# A minibinder and a bacterial protease, side chain by side chain

The target is a putative Zn-dependent protease from bacteria.

Target sequence: MEDEMTDEQHTPDRTHGEAPEAPETPEAVVGSAEPPVRLTAPVLRFPGGPGSGDLSRAFREAHDLLSRSAPREALEVLGPALAQEPGNTGLRTLRAWAFLLRAQLARAEEELRALVEENPGDDWVRHALGRTLERQSRYAEALPHLRLAAAMTGDPEHEYDVLRVERLASGV

Starting minibinder: SQQEVLEVMMAKAREFEGTGAYRALMNLYNQARAASESSEPGAPALFRYKADVFFTLVEEFERARRRRQ

Predicted starting complex, target first:
Amino acid sequence: MEDEMTDEQHTPDRTHGEAPEAPETPEAVVGSAEPPVRLTAPVLRFPGGPGSGDLSRAFREAHDLLSRSAPREALEVLGPALAQEPGNTGLRTLRAWAFLLRAQLARAEEELRALVEENPGDDWVRHALGRTLERQSRYAEALPHLRLAAAMTGDPEHEYDVLRVERLASGV
Amino acid sequence: SQQEVLEVMMAKAREFEGTGAYRALMNLYNQARAASESSEPGAPALFRYKADVFFTLVEEFERARRRRQ
Repeated sequence: MEDEMTDEQHTPDRTHGEAPEAPETPEAVVGSAEPPVRLTAPVLRFPGGPGSGDLSRAFREAHDLLSRSAPREALEVLGPALAQEPGNTGLRTLRAWAFLLRAQLARAEEELRALVEENPGDDWVRHALGRTLERQSRYAEALPHLRLAAAMTGDPEHEYDVLRVERLASGV
Repeated sequence: SQQEVLEVMMAKAREFEGTGAYRALMNLYNQARAASESSEPGAPALFRYKADVFFTLVEEFERARRRRQ
């Protein structure tokens, strides 16, 4: 006899946010496509005062969800918050990150280009735009953004991205 | 000369003092300055690269400020 319950309640908590590790490694994706590209969590500073406390909570919640690779849930949090303040740079950055995690590359690119124009000094957004273009095999367009991000941060991992994409742009 | 370029870079960065742009520009300035003081064989090329990035970013910051104006 088996009497089986399918009534798995959901197990609850994806509450802890540790930034997903940025893998550099081939995760066994076999094929001619480029390996998956991952981004580390953005280091965002929300300079606002407490004038929009519910937006600050939405920001932290969505950031936490994205750090746990839960972009669908993050978009559910971000939607109402962005309807309230459509121009909020921090929330829009998180939405772009969610699009990237969902491989919605055209949506991510559109948002990231707008964010770069508004704040050219945001190294995370600049790097993410370059990686988004790289995932679309648009290497020549990606390189200026990846080079700027690497130069702005001095981060060796960003330098590796530049070298990789330079080879792809010239070797293919 | 590299010294003249560094002076222009510093003067330009100061126009953005008190903004988020200042940090990014000063980081690039400091890297270019370090390259200008280095005797490594690739230092002159690194200097030109960091200066090019600096002025590219300045153009973007000026465009962003103008749009807000």

None of these binders has been made or tested in a lab, so every structure and binding effect here is a computed prediction.

## Polar side chains on helices 2 and 3

The first mutant carries Tyr49→Glu in the binder's helix 3, and predicted affinity holds steady. The tyrosine only grazes the target's Arg147 and Ala151. Glutamate puts a negative charge near target Glu159, a drawback perhaps offset by a new hydrogen bond from binder Lys50 to the target backbone at Ala151. The starting design remains the incumbent, the best design so far and the basis of the next mutant.

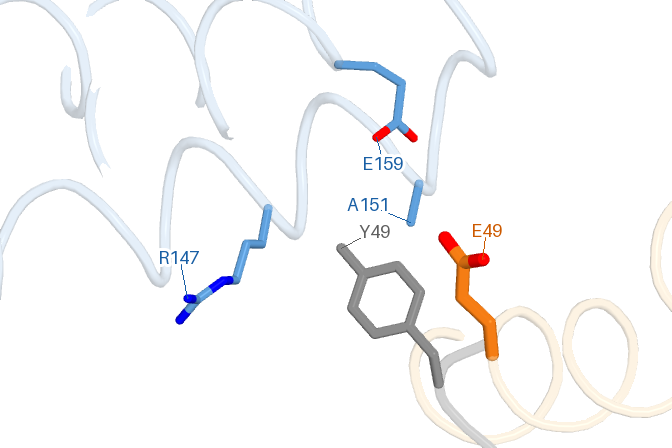
Tyr49→Glu, with the old side chain in gray, the new one in orange, and target Arg147, Ala151 and Glu159 in blue. Dashes in these pictures mark polar contacts in a single prediction; the description keeps to bonds found in a majority of the models.

Farther along helix 3, Arg67→Glu makes little difference to predicted affinity. Arginine forms a salt bridge with target Glu117 and hydrogen bonds to its backbone, while the glutamate cannot be placed reliably. Since even reversing the charge is tolerated, that pairing probably contributes little.

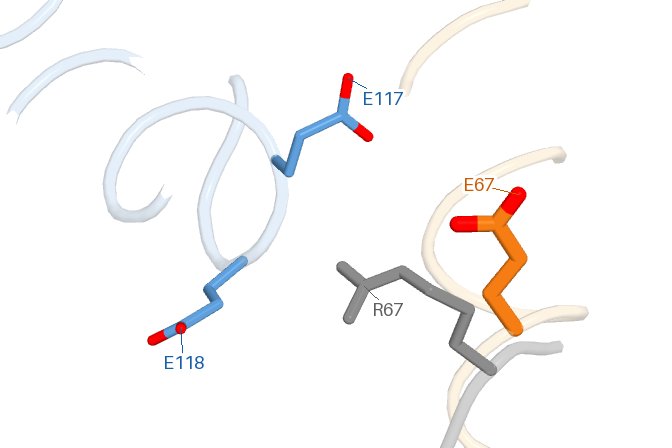
Arg67→Glu beside target Glu117 and Glu118.

On helix 2, Asn27→Thr leaves predicted affinity about the same. Asparagine hydrogen bonds to the backbone of target Met152, whereas the shorter threonine merely brushes that residue and neighboring Ala151. The bond appears dispensable.

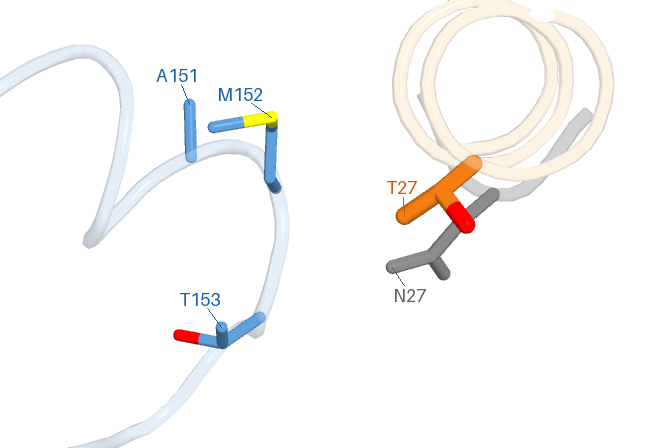
Asn27→Thr with target Ala151, Met152 and Thr153.

With Tyr49→Arg, predicted affinity is essentially unchanged. In place of tyrosine's faint contacts, arginine makes a salt bridge to target Glu159, and binder Ala24 settles against target Met152. Opposite charges fare alike at position 49, possibly because water screens their interactions.

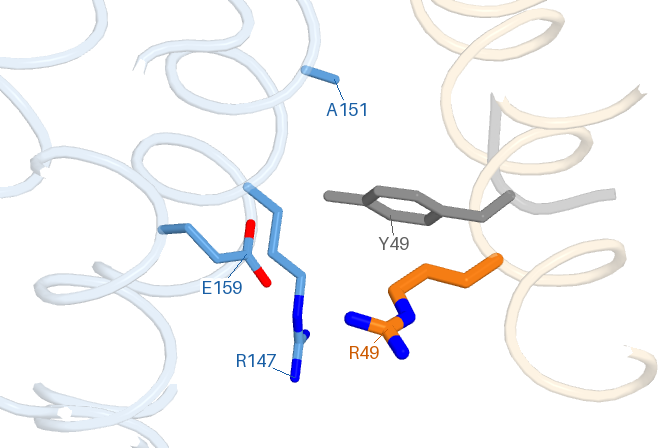
Tyr49→Arg near target Arg147, Ala151 and Glu159.

Asn27→Ala has no appreciable effect on predicted affinity. Alanine's placement is uncertain, but a methyl group cannot reproduce asparagine's hydrogen bond to target Met152, so the result agrees with the threonine mutant. The starting design is still the incumbent.

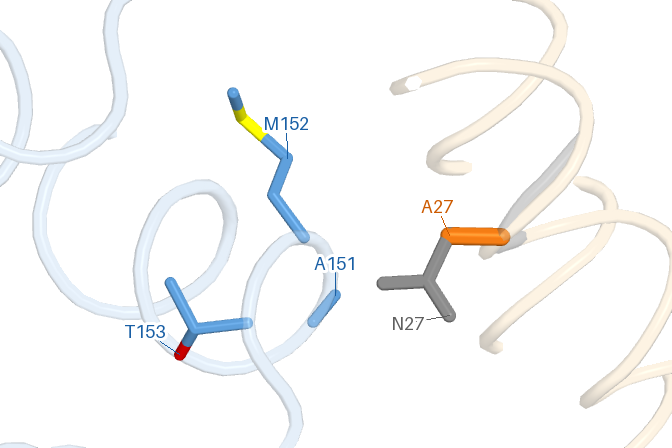
Asn27→Ala, overlaid on the incumbent's pose, with target Ala151, Met152 and Thr153.

## Around the target's Pro120 loop

Next comes Phe61→Leu in helix 3, and predicted affinity increases. Phenylalanine lies against target Pro120 and Gly121; leucine keeps only the proline contact. Meanwhile, binder Ala24 and Leu57 reach Gly121, and binder Lys50 hydrogen bonds to the backbone of target Ala151. A smaller hydrophobic side chain may let the helices sit more snugly against the loop. This mutant becomes the incumbent.

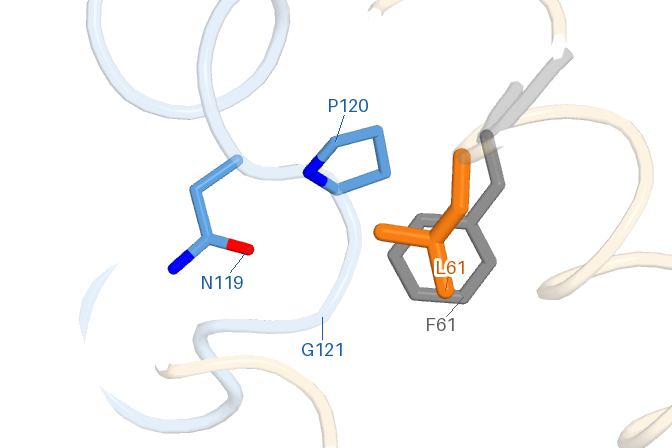
Phe61→Leu beside target Asn119, Pro120 and Gly121.

One helical turn away, Ala64→Arg decreases predicted affinity. Alanine rests against target Pro120, and the arginine has no dependable modelled position. A long, charged side chain may be hard to accommodate beside the nonpolar proline ring, though no contacts confirm this. Ala64 stays.

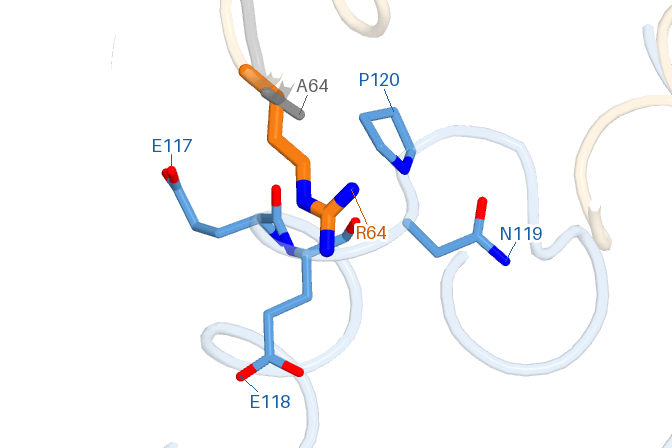
Ala64→Arg, overlaid on the incumbent's pose, with target Glu117, Glu118, Asn119 and Pro120.

## Along the target helix from Arg147 to Met152

When helix 3 takes Lys50→Arg, predicted affinity decreases. Lysine's hydrogen bond to the backbone of target Ala151 gives way to glancing contacts with that residue and target Glu159. Binder Tyr49 also loses its packing against Ala151, as does binder Leu57 against target Gly121. The charge is the same, so arginine's broader tip may be disturbing the fit. The incumbent keeps its lysine.

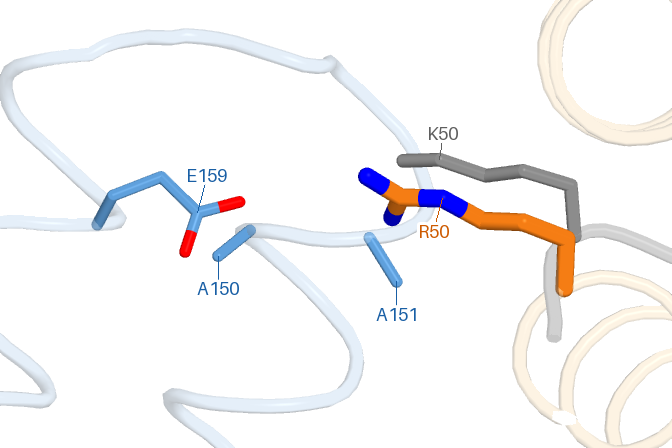
Lys50→Arg with target Ala150, Ala151 and Glu159.

Val53→Leu, also in helix 3, brings a large increase in predicted affinity. Valine touches target Leu148 and Ala151, while leucine lies across Arg147 and Leu148. Its longer reach plausibly suits the nonpolar surface formed by the target's leucine and the stem of its arginine.

The surroundings shift too. Binder Leu57 gains contact with target Leu148, binder Asn27 hydrogen bonds to the backbone of target Met152, and binder Arg23 is no longer near the similarly charged target Arg45. These changes apparently outweigh the packing lost between binder Ala24 and target Gly121, and between binder Leu28 and target Met152. The new incumbent carries both Leu53 and Leu61.

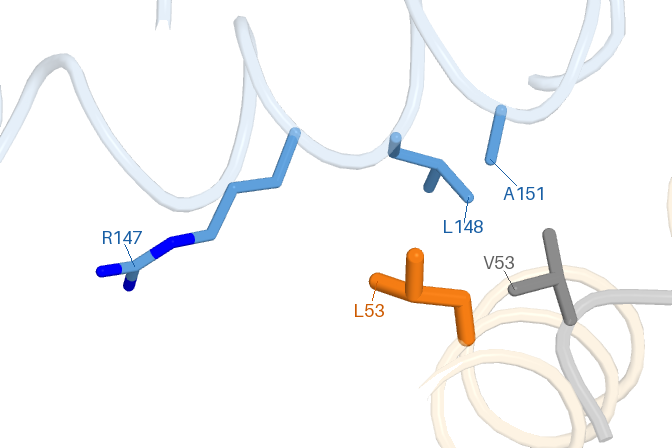
Val53→Leu facing target Arg147, Leu148 and Ala151.

## Across the target's helix and loop

With Leu57→Ile in helix 3, predicted affinity decreases sharply. Leucine spans target Pro120, Leu148 and Met152, linking the loop and helix portions of the site. Where isoleucine would sit is unclear. The two are isomers, which suggests that shape matters: branching next to the backbone may prevent the same span. Leu57 is retained.

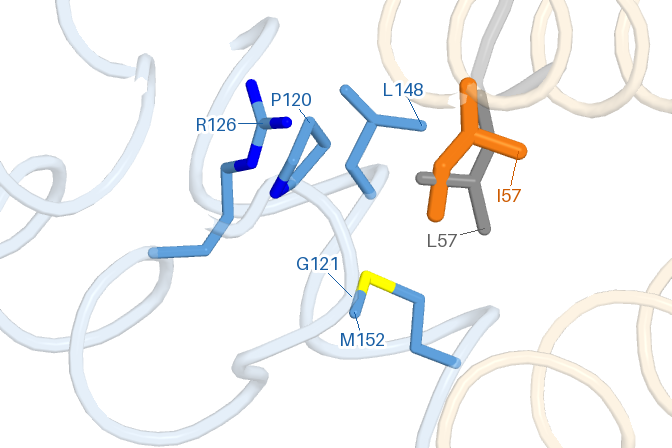
Leu57→Ile among target Pro120, Gly121, Arg126, Leu148 and Met152.

The same substitution on helix 2, Leu28→Ile, increases predicted affinity. Leucine contacts target Ala151, and isoleucine holds that contact while adding Met152. Here the earlier branch seems to place nonpolar surface where the methionine can meet it. Ile28 joins Leu53 and Leu61 in the incumbent.

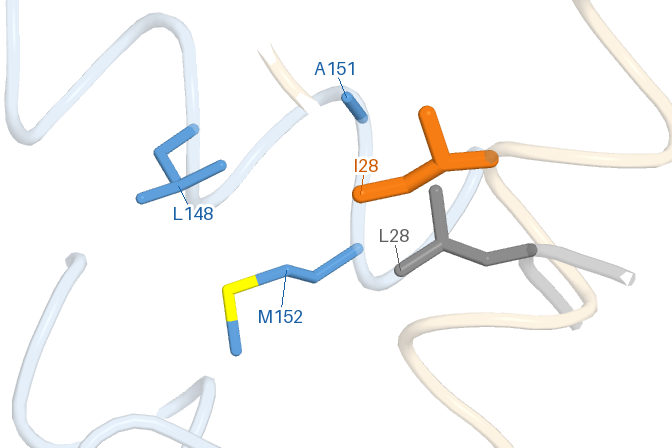
Leu28→Ile with target Leu148, Ala151 and Met152.

Back on helix 3, Ala64→Leu scarcely moves predicted affinity. Like alanine, leucine leans on target Pro120. Binder Leu53 picks up target Ala151, while binder Arg67 loses its packing and salt bridge with target Glu117. Position 64 evidently accepts some bulk, so arginine's trouble there may have been its charge or greater length. The incumbent keeps alanine.

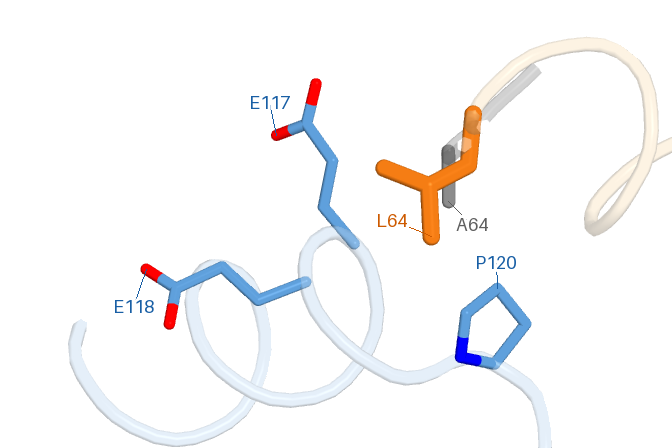
Ala64→Leu near target Glu117, Glu118 and Pro120.

Leu57→Lys produces a steep decrease in predicted affinity. Lysine cannot be positioned with confidence, but a charge is probably costly where leucine nestles among the target's nonpolar Pro120, Leu148 and Met152. Taken with the isoleucine mutant, this suggests that position 57 needs both hydrophobicity and a particular shape, and leucine stays.

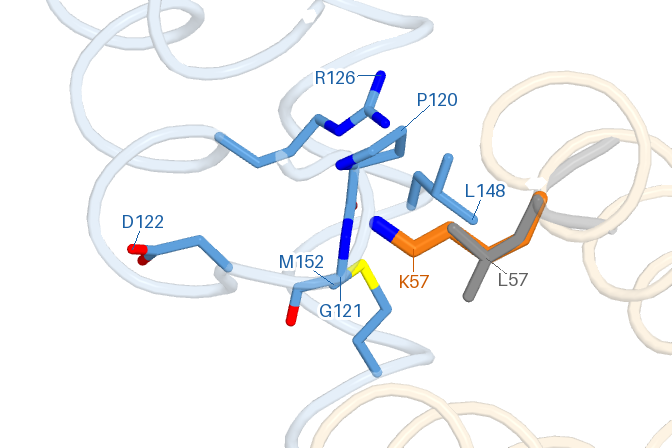
Leu57→Lys, overlaid on the incumbent's pose, with target residues including Pro120, Leu148 and Met152.

## Around the rim of the interface

Predicted affinity stays level with Ala24→Pro in helix 2. Both side chains sit against target Met152. Proline often strains a helix, but here it preserves the small nonpolar contact with no evident net cost. The incumbent is unchanged.

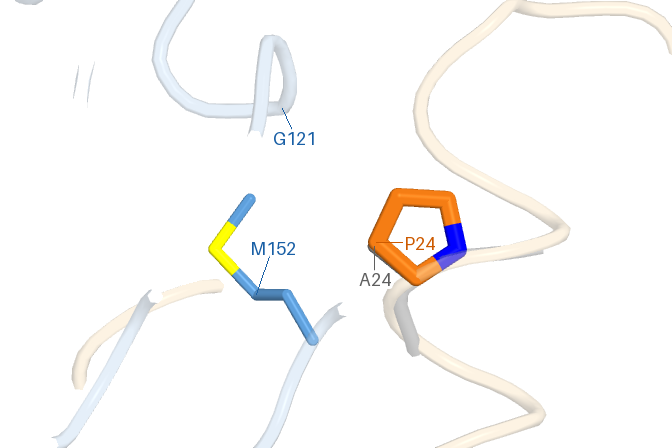
Ala24→Pro beside target Gly121 and Met152.

The Thr56→Val mutant roughly matches the incumbent in predicted affinity. Either residue at this helix 3 position only skims target Leu148, so exchanging a hydroxyl for a methyl probably buries little extra nonpolar surface. Thr56 remains.

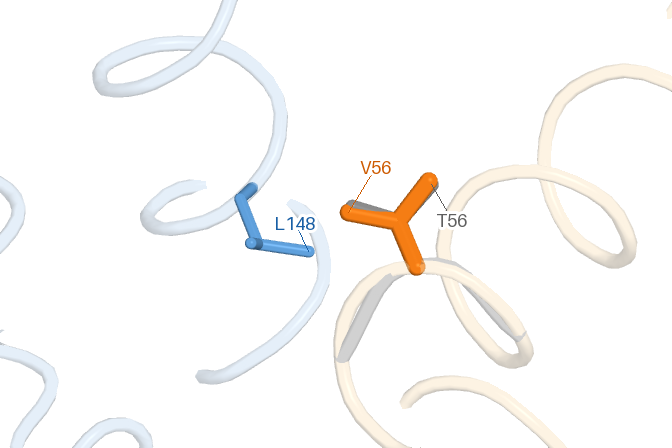
Thr56→Val next to target Leu148.

Early in helix 3, Leu46→Pro leaves predicted affinity much as it was. Neither residue makes lasting contact with the target, which fits the neutral result. The substitution is not carried forward.

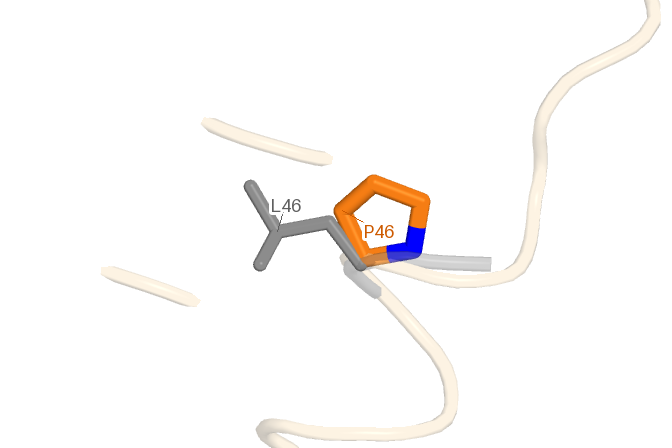
Leu46→Pro, with the incumbent overlaid on the mutant's pose and no target residue near enough to draw.

On helix 2, Gln31→Lys yields no clear change in predicted affinity. Glutamine's hydrogen bond to the backbone of target Ala151 is replaced by a light touch on the target's loop residue Gly154. As at binder position 27, the bond seems to matter little. Gln31 is kept.

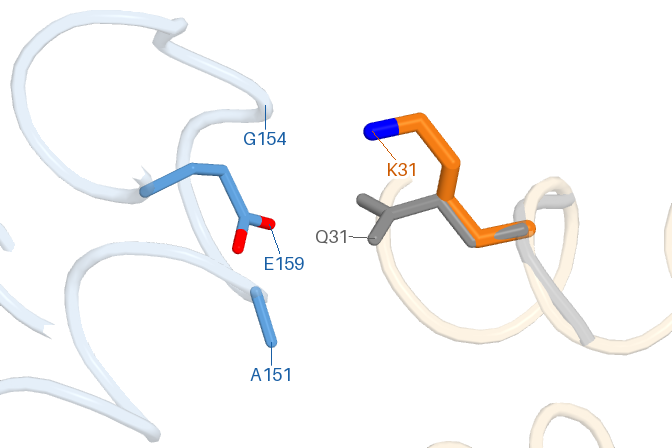
Gln31→Lys with target Ala151, Gly154 and Glu159.

Ala45→Glu in helix 3 is neutral for predicted affinity. Neither alanine nor glutamate engages the target consistently, so the added charge presumably has little to act on. The incumbent stands.

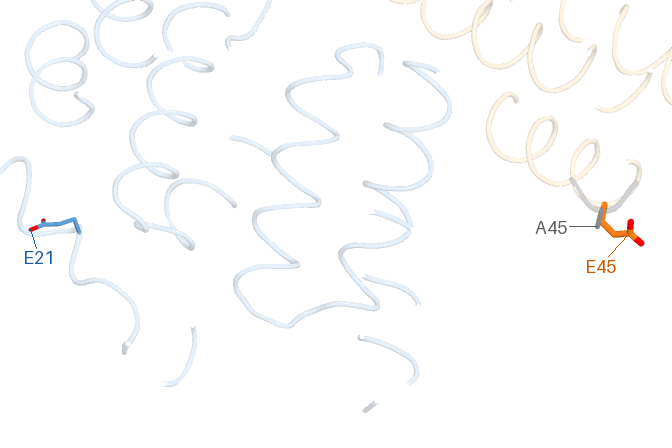
Ala45→Glu with target Glu21.

## What this target wants from a binder

The best design of the series combines Leu28→Ile, Val53→Leu and Phe61→Leu. Its predicted affinity is far higher than that of the starting design, and its interface is modelled with confidence.

Final minibinder: SQQEVLEVMMAKAREFEGTGAYRALMNIYNQARAASESSEPGAPALFRYKADLFFTLVEELERARRRRQ

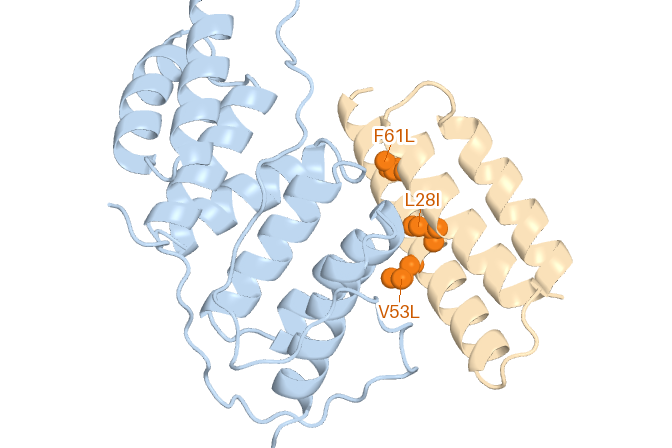
The whole final complex, with the target in pale blue, the binder in pale orange and the side chains that differ from the start as orange spheres.

The predictions favor closely fitted aliphatic side chains covering the target's Pro120 loop and its helical stretch from Arg147 to Met152. Binder Leu57 bridges the two. On the helix side, the binder does better with leucine than valine at position 53, against target Arg147 and Leu148, and with isoleucine than leucine at 28, against target Ala151 and Met152. On the loop side, leucine is preferred to phenylalanine at binder position 61, and either alanine or leucine suits 64.

Polar contacts surround this core. Lysine is favored over arginine at binder position 50, where it forms a salt bridge with target Glu159 in the final model. Binder Glu60 pairs with target Arg126, although no mutant tests its importance. Binder positions 24, 27, 31, 45, 46, 49, 56 and 67 tolerate the substitutions tried without benefiting from them.

The substitutions to avoid, by these predictions, are isoleucine or lysine at binder position 57 above all, followed by arginine at 50 or 64. Expected affinity gains come from matching nonpolar shape to each spot on the target, while none of the added charges helps.